Fitting a helical minibinder to a molybdopterin synthase sulfur carrier subunit

The site on this target, the sulfur carrier subunit of molybdopterin synthase from Chloroflexota, poses a mixed chemical problem. Its strands expose aromatic and aliphatic side chains, while the neighboring loops and glycine-rich tail offer small polar groups and bare backbone. A binder must cover the greasy surface without depriving the polar groups of hydrogen-bond partners.

Target sequence: MTNTNPKELVEITIELFGQAQLITNQKEIKLKIPRIANVNDIAKPLADTYSDLVGPVIKQSGAELQSSYIANLNGVSFLSENSFELQDGDHILIFSSQAGG

Starting binder, 65 residues: DLASMSPLERFRELGRGMARGMQAELRAKGIPPPTDDADPADRARHERLARQLQAAVNRLMARFD

Backbone model:
Amino acid sequence: MTNTNPKELVEITIELFGQAQLITNQKEIKLKIPRIANVNDIAKPLADTYSDLVGPVIKQSGAELQSSYIANLNGVSFLSENSFELQDGDHILIFSSQAGG
Amino acid sequence: DLASMSPLERFRELGRGMARGMQAELRAKGIPPPTDDADPADRARHERLARQLQAAVNRLMARFD
């Protein structure tokens, strides 16, 4: 059953490609973010956990992905500045302009 | 073969290919990687290419529905 509380945190898997994967040395990171979220709700905890992402992947604000990013939910829908609903176990795939391995 | 992949694996492959294409185009045109210090025109170009990649991947994924 989906949880209808928009402020409840859900655990998702962030899949990293390109520069973000190289900097973190991780292909996947588990994060707890609000069930009703936007892309900035993903960027901020990444920056807090992996400060080396600020600059090449995350803007200096620490709360926004760089303008070249591409983020997708479960291989189904691309994420924009609009809010979206998540469930435990969802995958968000993040690509940068430097998508090499 | 894209048709034999799961939908999620297919998206990963198409996404990597499109991002590699964007990287190659930016490199060929001498456009620096996106940073806060990047010229506003370069930032706008990065945003346009990202949206073009998203649209292209959506069109390709729709062929497997």

Nothing here has been assayed: all structures and effects on binding are a model's predictions.

The binder meets the site with two helices and the loop between them. Its first helix lies against the target's Phe17, Leu93 and Phe95, its second against Ile70 and Phe78, and its loop near Lys59, Gln60 and Gln66. Each mutant is built from and compared with the reference, the best design so far, which at first is the starting binder.

1. Gln23Trp with Asp36Glu makes predicted binding much weaker. In the reference, the binder's Gln23 rests against the target's Ser97 and Gln98, while Asp36 hydrogen-bonds to Gln66 and the Gln60 backbone. The mutant cannot be placed reliably on the target. A bulky indole may crowd the tail, or glutamate's extra methylene may carry the carboxylate past its partners.

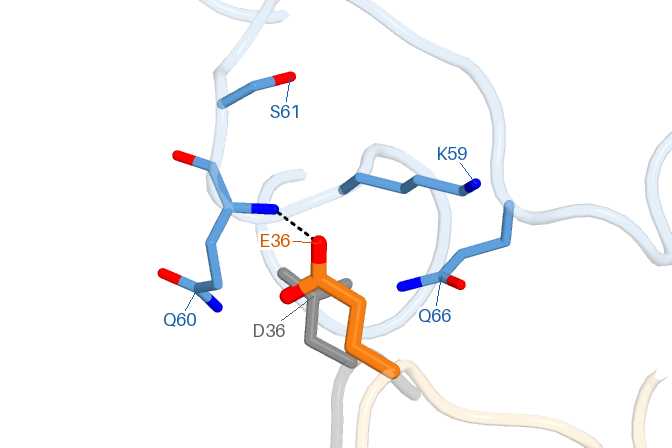
Asp36Glu near the target's Lys59, Gln60 and Gln66, with the old side chain in gray, the new one in orange and target residues in blue. These views use one predicted model apiece and draw its polar contacts as dashes; only those that persist from model to model count as bonds in the text.

2. With Pro33Asp and Pro34Val, computed binding goes down. The binder's Pro33 only grazes the target's Gln98, and Pro34 lies against Ser68. Proline restricts the backbone, so losing two in succession could loosen the loop, although the mutant's position is too uncertain to confirm this.

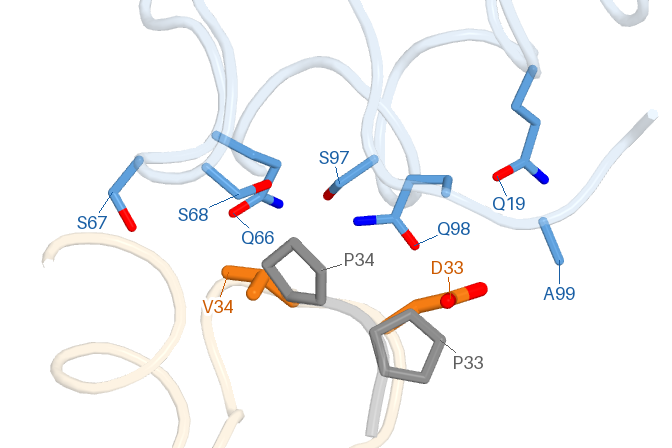
Pro33Asp and Pro34Val beside the target's Gln66 to Ser68 and Ser97 to Ala99.

3. Predicted affinity decreases sharply for Leu53Glu with Asn58Arg. Both sites are on the binder's second helix, where Leu53 meets the target's Ile70 and Asn58 meets Phe78. No dependable arrangement of the complex emerges. Charged groups are costly to strip of water, and either might be unwelcome against this hydrophobic patch.

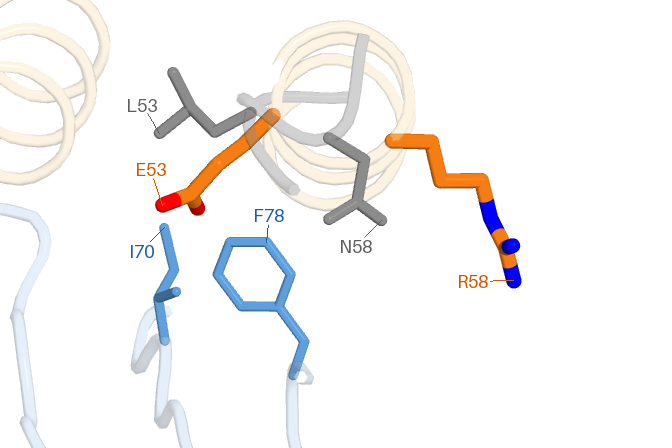
Leu53Glu and Asn58Arg, superimposed on the reference pose, with the target's Ile70 and Phe78.

4. The modelled interaction gets far weaker when Leu26Lys is combined with Glu47Lys. The binder's Leu26, in the first helix, skims the target's Ser97, and Glu47, in the second, lies against Ser67. The pair adds considerable positive charge and removes a carboxylate able to accept a hydrogen bond from serine. This may matter, but the mutant has no trustworthy contacts to examine.

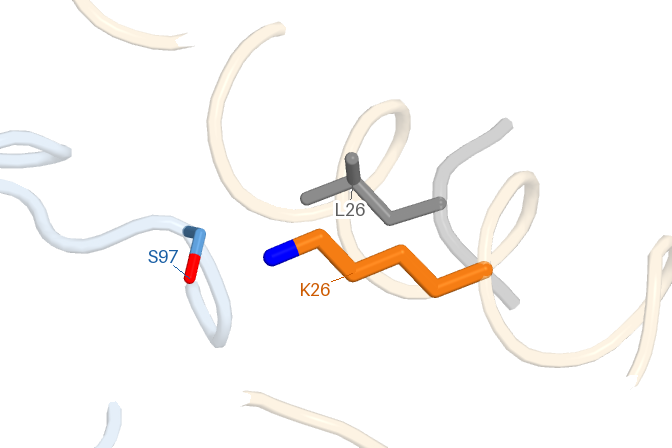
Leu26Lys, overlaid on the reference pose, beside the target's Ser97.

5. Gln54Ile and Met61Val together send computed binding down steeply. The binder's Gln54 spans the target's Ile70 and Phe78, while Met61 just reaches Gly75. Greasy neighbors might seem to invite isoleucine, yet the model finds no convincing fit. Both new residues branch at the beta carbon, which suits a helix less well and may deny them the reach of the flexible originals.

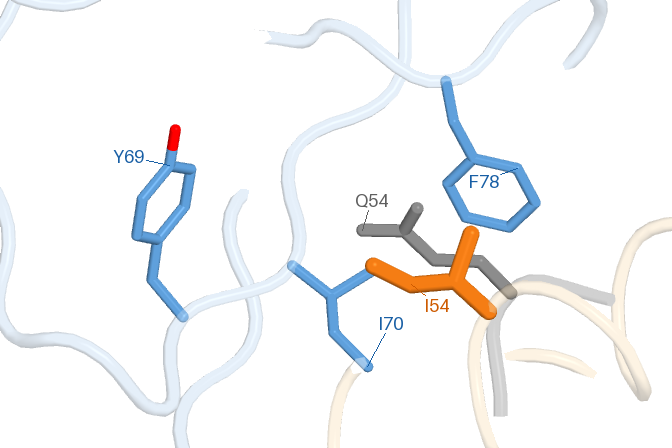
Gln54Ile, set on the reference pose, with the target's Tyr69, Ile70 and Phe78.

6. For Arg12His with Leu26Tyr, predicted binding is much weaker. The binder's Arg12 forms a salt bridge with the target's Glu15 and also lies against Phe17 and Leu93. Histidine, shorter and mostly uncharged, is unlikely to do both jobs, and tyrosine adds bulk near the target's Ser97. The mutant's placement is unresolved, and either change could be responsible.

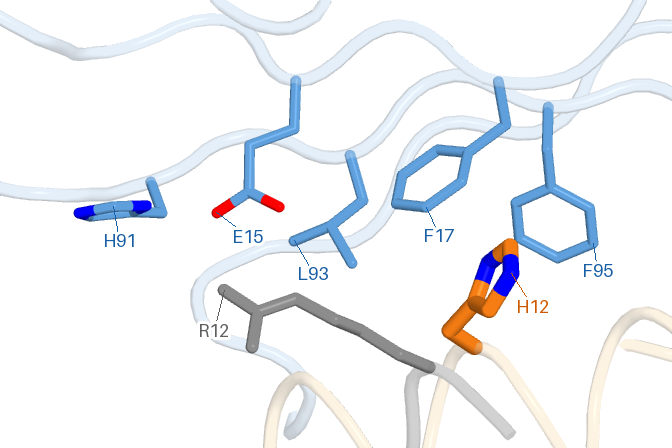
Arg12His among the target's Glu15, Phe17, His91, Leu93 and Phe95.

7. Pro33Arg with Leu53Pro brings a large decrease in predicted affinity. The first replacement alters the binder's loop near the target's Gln98, and the second removes the leucine that covers Ile70. Proline lacks an amide hydrogen and tends to break a helix from within, making it the more obvious suspect, though no reliable complex is available to show this.

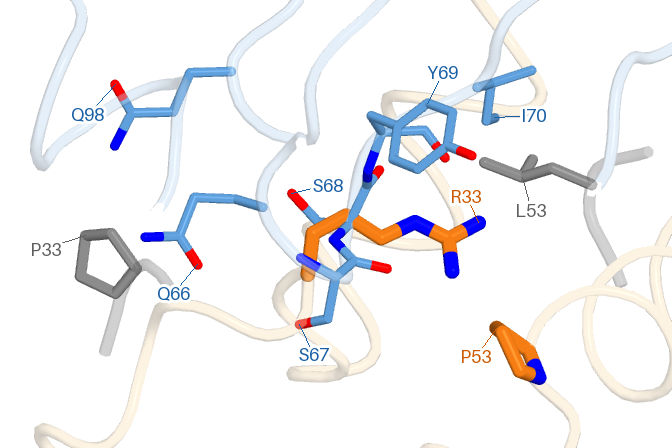
Pro33Arg and Leu53Pro, superimposed on the reference pose, near the target's Gln66 to Ile70 and Gln98.

8. With Pro34Ala and Leu53Met, the modelled interaction gets much stronger. Where the binder's Pro34 sat against the target's Ser68, alanine only brushes Gln66, Ser67 and Ser68. Met53 holds no consistent contact in place of leucine's with Ile70, and the binder's Gln23 leaves the target's Gln98. These contacts do not explain the gain; perhaps a smaller loop residue and a more pliable helix side chain let the binder settle better. This mutant becomes the reference.

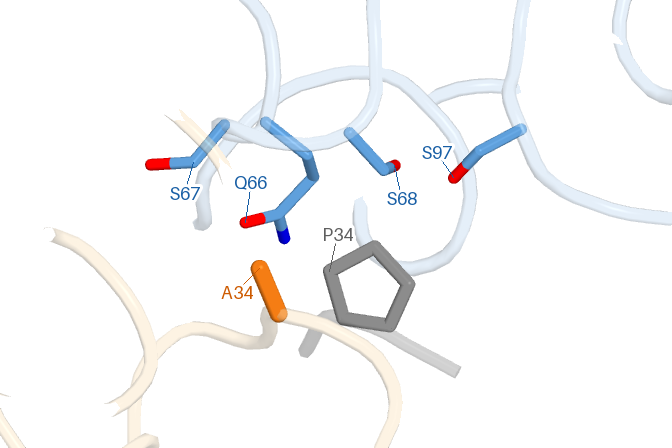
Pro34Ala beside the target's Gln66, Ser67, Ser68 and Ser97.

9. Computed binding goes up with Pro7Arg and Gln54Glu. Pro7, early in the binder's first helix, had no regular partner, whereas arginine reaches the backbone of the target's Gly75 and forms a hydrogen bond. Glu54, nearly the same shape as glutamine, keeps the contacts with the target's Ile70 and Phe78. The new bond is a plausible source of the gain, though it is not tested alone. Both replacements join the reference.

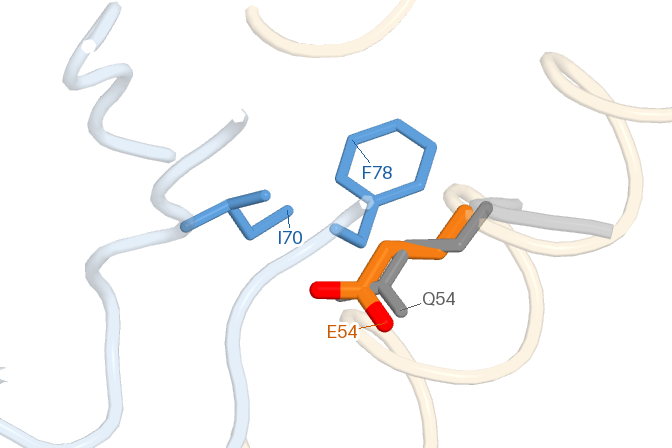
Gln54Glu next to the target's Ile70 and Phe78.

10. Phe11Trp with Arg12Ala lowers predicted affinity greatly. In the reference, the binder's Phe11 nestles among the target's Asn72, Gly75, Phe78, Leu93 and Phe95, and Arg12 pairs with Glu15. The mutant adopts a different pose in which neither position keeps a lasting hold on the target. Tryptophan may be too large for the hollow, and alanine cannot supply the salt bridge.

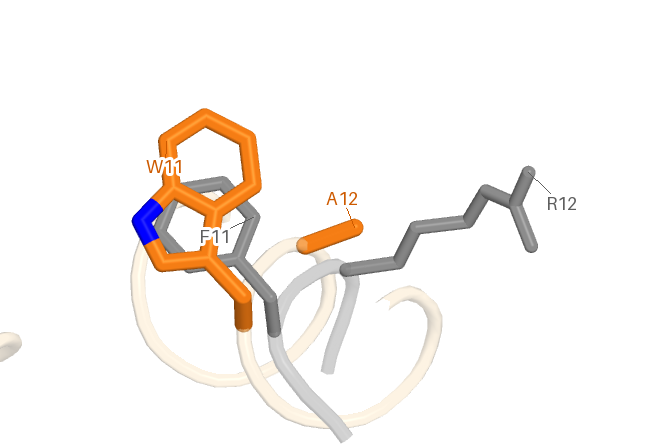
Phe11Trp and Arg12Ala, with the reference binder superimposed on the mutant's pose.

11. Predicted binding is far weaker for Glu47Asp with Asn58Tyr. The binder's Glu47 hydrogen-bonds to the target's Ser67, which the shorter aspartate scarcely reaches. Tyr58 keeps asparagine's contact with the target's Phe78 and adds a hydrogen bond to that residue's backbone, so a new bond is no guarantee of improvement. The lost reach at 47 or the added bulk at 58 may outweigh it.

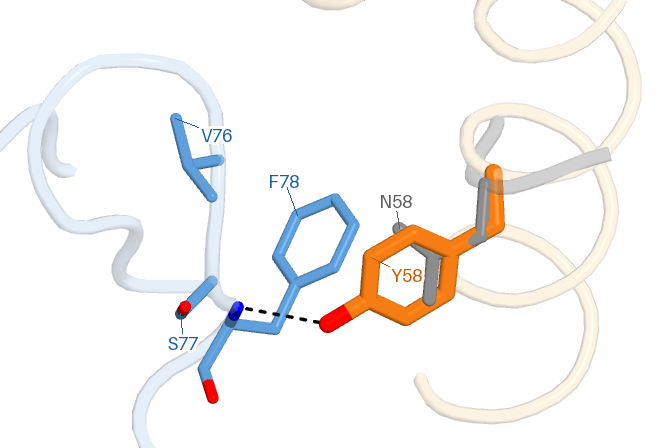
Asn58Tyr beside the target's Val76, Ser77 and Phe78.

12. Met18Gln and Glu54Thr make the modelled interaction weaker. Met18, in the binder's first helix, covers the target's Ile70, Phe78 and Phe95, but the polar glutamine stays clear of them. Thr54 retains Phe78 and loses Ile70, as does the binder's Met22 in the case of Ile70 alone. The binder's Met53 now meets Ile70 and Phe95, and Leu26 meets Ser97, but this rearrangement apparently does not repay the losses.

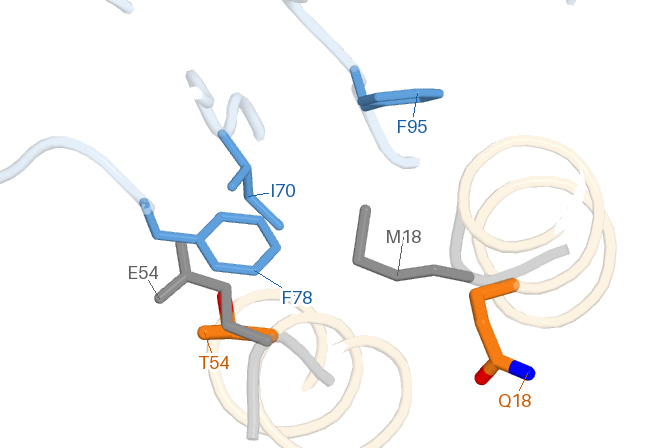
Met18Gln and Glu54Thr with the target's Ile70, Phe78 and Phe95.

13. Under Arg12Gln and Ala50Leu, computed binding drops a long way, and the binder's location becomes uncertain. Neutral glutamine cannot reproduce the salt bridge to the target's Glu15. Ala50, in the binder's second helix, sits against the target's Ile70, where leucine may not have room. Histidine, alanine and glutamine at 12 all accompany large losses, which suggests a need for arginine, although each comes with another replacement.

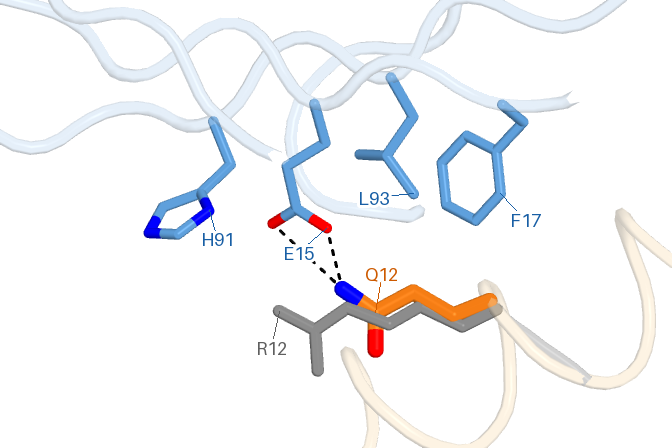
Arg12Gln near the target's Glu15, Phe17, His91 and Leu93.

14. Arg7Leu with Phe11Ile leaves predicted binding much weaker. Leucine's side chain cannot hydrogen-bond to the target's Gly75, and isoleucine lacks the flat ring that the binder sets between the target's Phe78, Leu93 and Phe95. No credible docking results. Taken with the tryptophan mutant, this suggests that position 11 depends on shape as well as hydrophobicity.

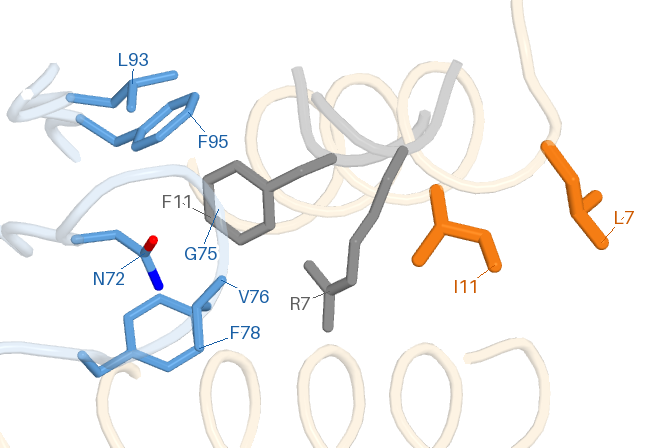
Arg7Leu and Phe11Ile, overlaid on the reference pose, with the target's Asn72, Gly75, Phe78, Leu93 and Phe95.

15. Gln23Asn with Glu54Gln leaves predicted affinity essentially unchanged. Shortening the binder's residue 23 moves its contact along the target's tail from Ala99 to Ser97. Gln54 touches the target's Ile70 and Phe78 just as glutamate does. Unless the two effects cancel, charge at 54 matters little, which points toward Arg7 as the useful change in mutant 9. The reference is retained.

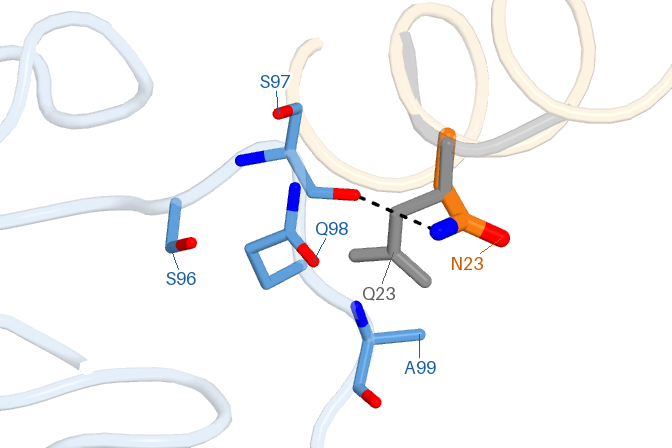
Gln23Asn alongside the target's Ser96, Ser97, Gln98 and Ala99.

16. With Leu26Asn and Val57Leu, predicted affinity increases. The binder's Leu26 only skimmed the target's Ser97, whereas asparagine hydrogen-bonds to its backbone. Leu57 keeps valine's contact with the target's Phe78 and is better suited to a helix. Elsewhere in the binder, Gln23 gains a hydrogen bond to the target's Gln98 backbone and Arg12 regains Leu93. The binder's Met18 withdraws from the hydrophobic patch, so its contacts there appear dispensable. Either replacement could contribute, and both enter the reference.

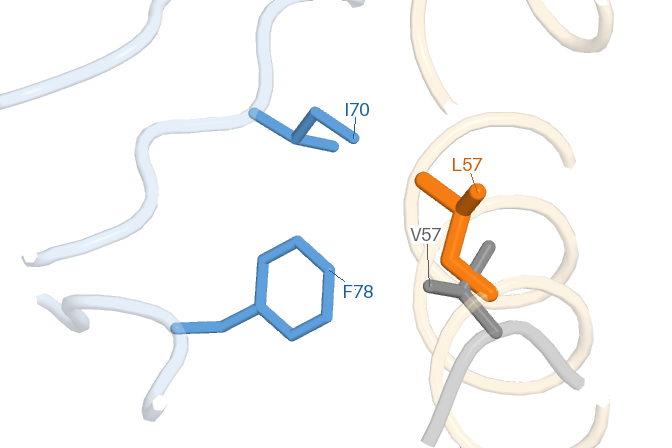
Val57Leu next to the target's Ile70 and Phe78.

17. The modelled interaction gets far weaker with Arg27Gln and Ala50Tyr. The binder's Arg27 only grazes the target's Gly101, so glutamine gives up little direct contact. Ala50 now lies against the target's Ser68, while tyrosine extends to Ile70 and hydrogen-bonds to the Leu79 backbone. Meanwhile the binder's Asp36 loses its bond to the target's Gln66, His46 parts from Gln98, and Glu47 from Ser67. The large ring probably wedges this region away from the target.

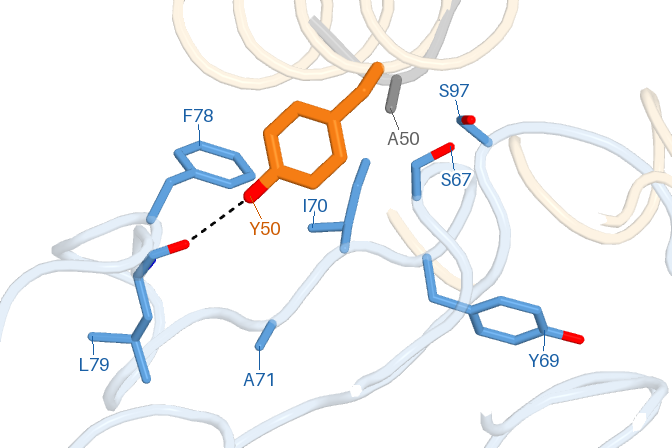
Ala50Tyr among the target's Ser67, Ile70, Phe78 and Leu79.

The best design is mutant 16, which carries Pro7Arg, Leu26Asn, Pro34Ala, Leu53Met, Gln54Glu and Val57Leu. Its predicted binding is much stronger than that of the starting binder, and its interface is modelled with confidence.

Final sequence: DLASMSRLERFRELGRGMARGMQAENRAKGIPPATDDADPADRARHERLARQMEAALNRLMARFD

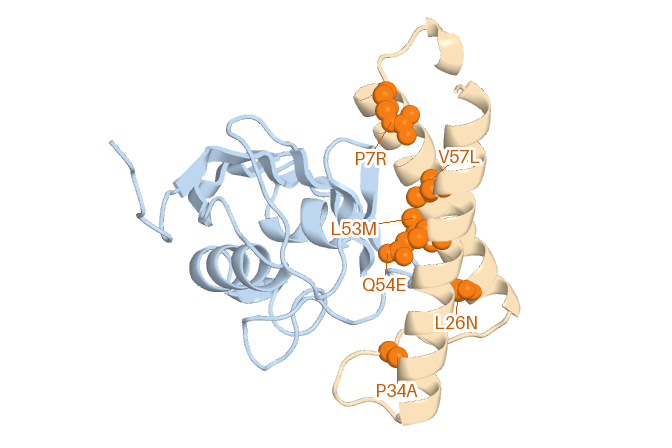
The final complex, with the target in pale blue, the binder in pale orange and side chains that differ from the start as orange spheres.

Because replacements come in pairs, the preferences at single positions remain inferences. On the target's strands, the predictions favor a close hydrophobic fit: phenylalanine at binder position 11 among Phe78, Leu93 and Phe95, with leucine at 8 beside it and arginine at 12 reaching Glu15. The second helix completes the cover with methionine at 53, which in the final complex meets the target's Ile70, Phe95 and Ser97, and with glutamate or glutamine at 54 and leucine at 57 against Phe78.

Around this core, the predictions favor polar side chains of suitable length, often paired with exposed target backbone. The binder's Arg7 reaches Gly75, its Gln23 and Asn26 engage Ser96 to Gln98, its Asp36 holds Gln60 and Gln66, and its Glu47 lies against Ser67. Small residues suit binder positions 34 and 50, and Ala34 ends with its own backbone bonded to the target's Gln98.

The changes to avoid, as the predictions have it, are resizing the ring at 11, giving up arginine at 12, adding bulk at 23 or 50, putting charge or proline at 53, and placing a beta-branched residue at 54. An added hydrogen bond appears to help only when the surrounding fit is preserved.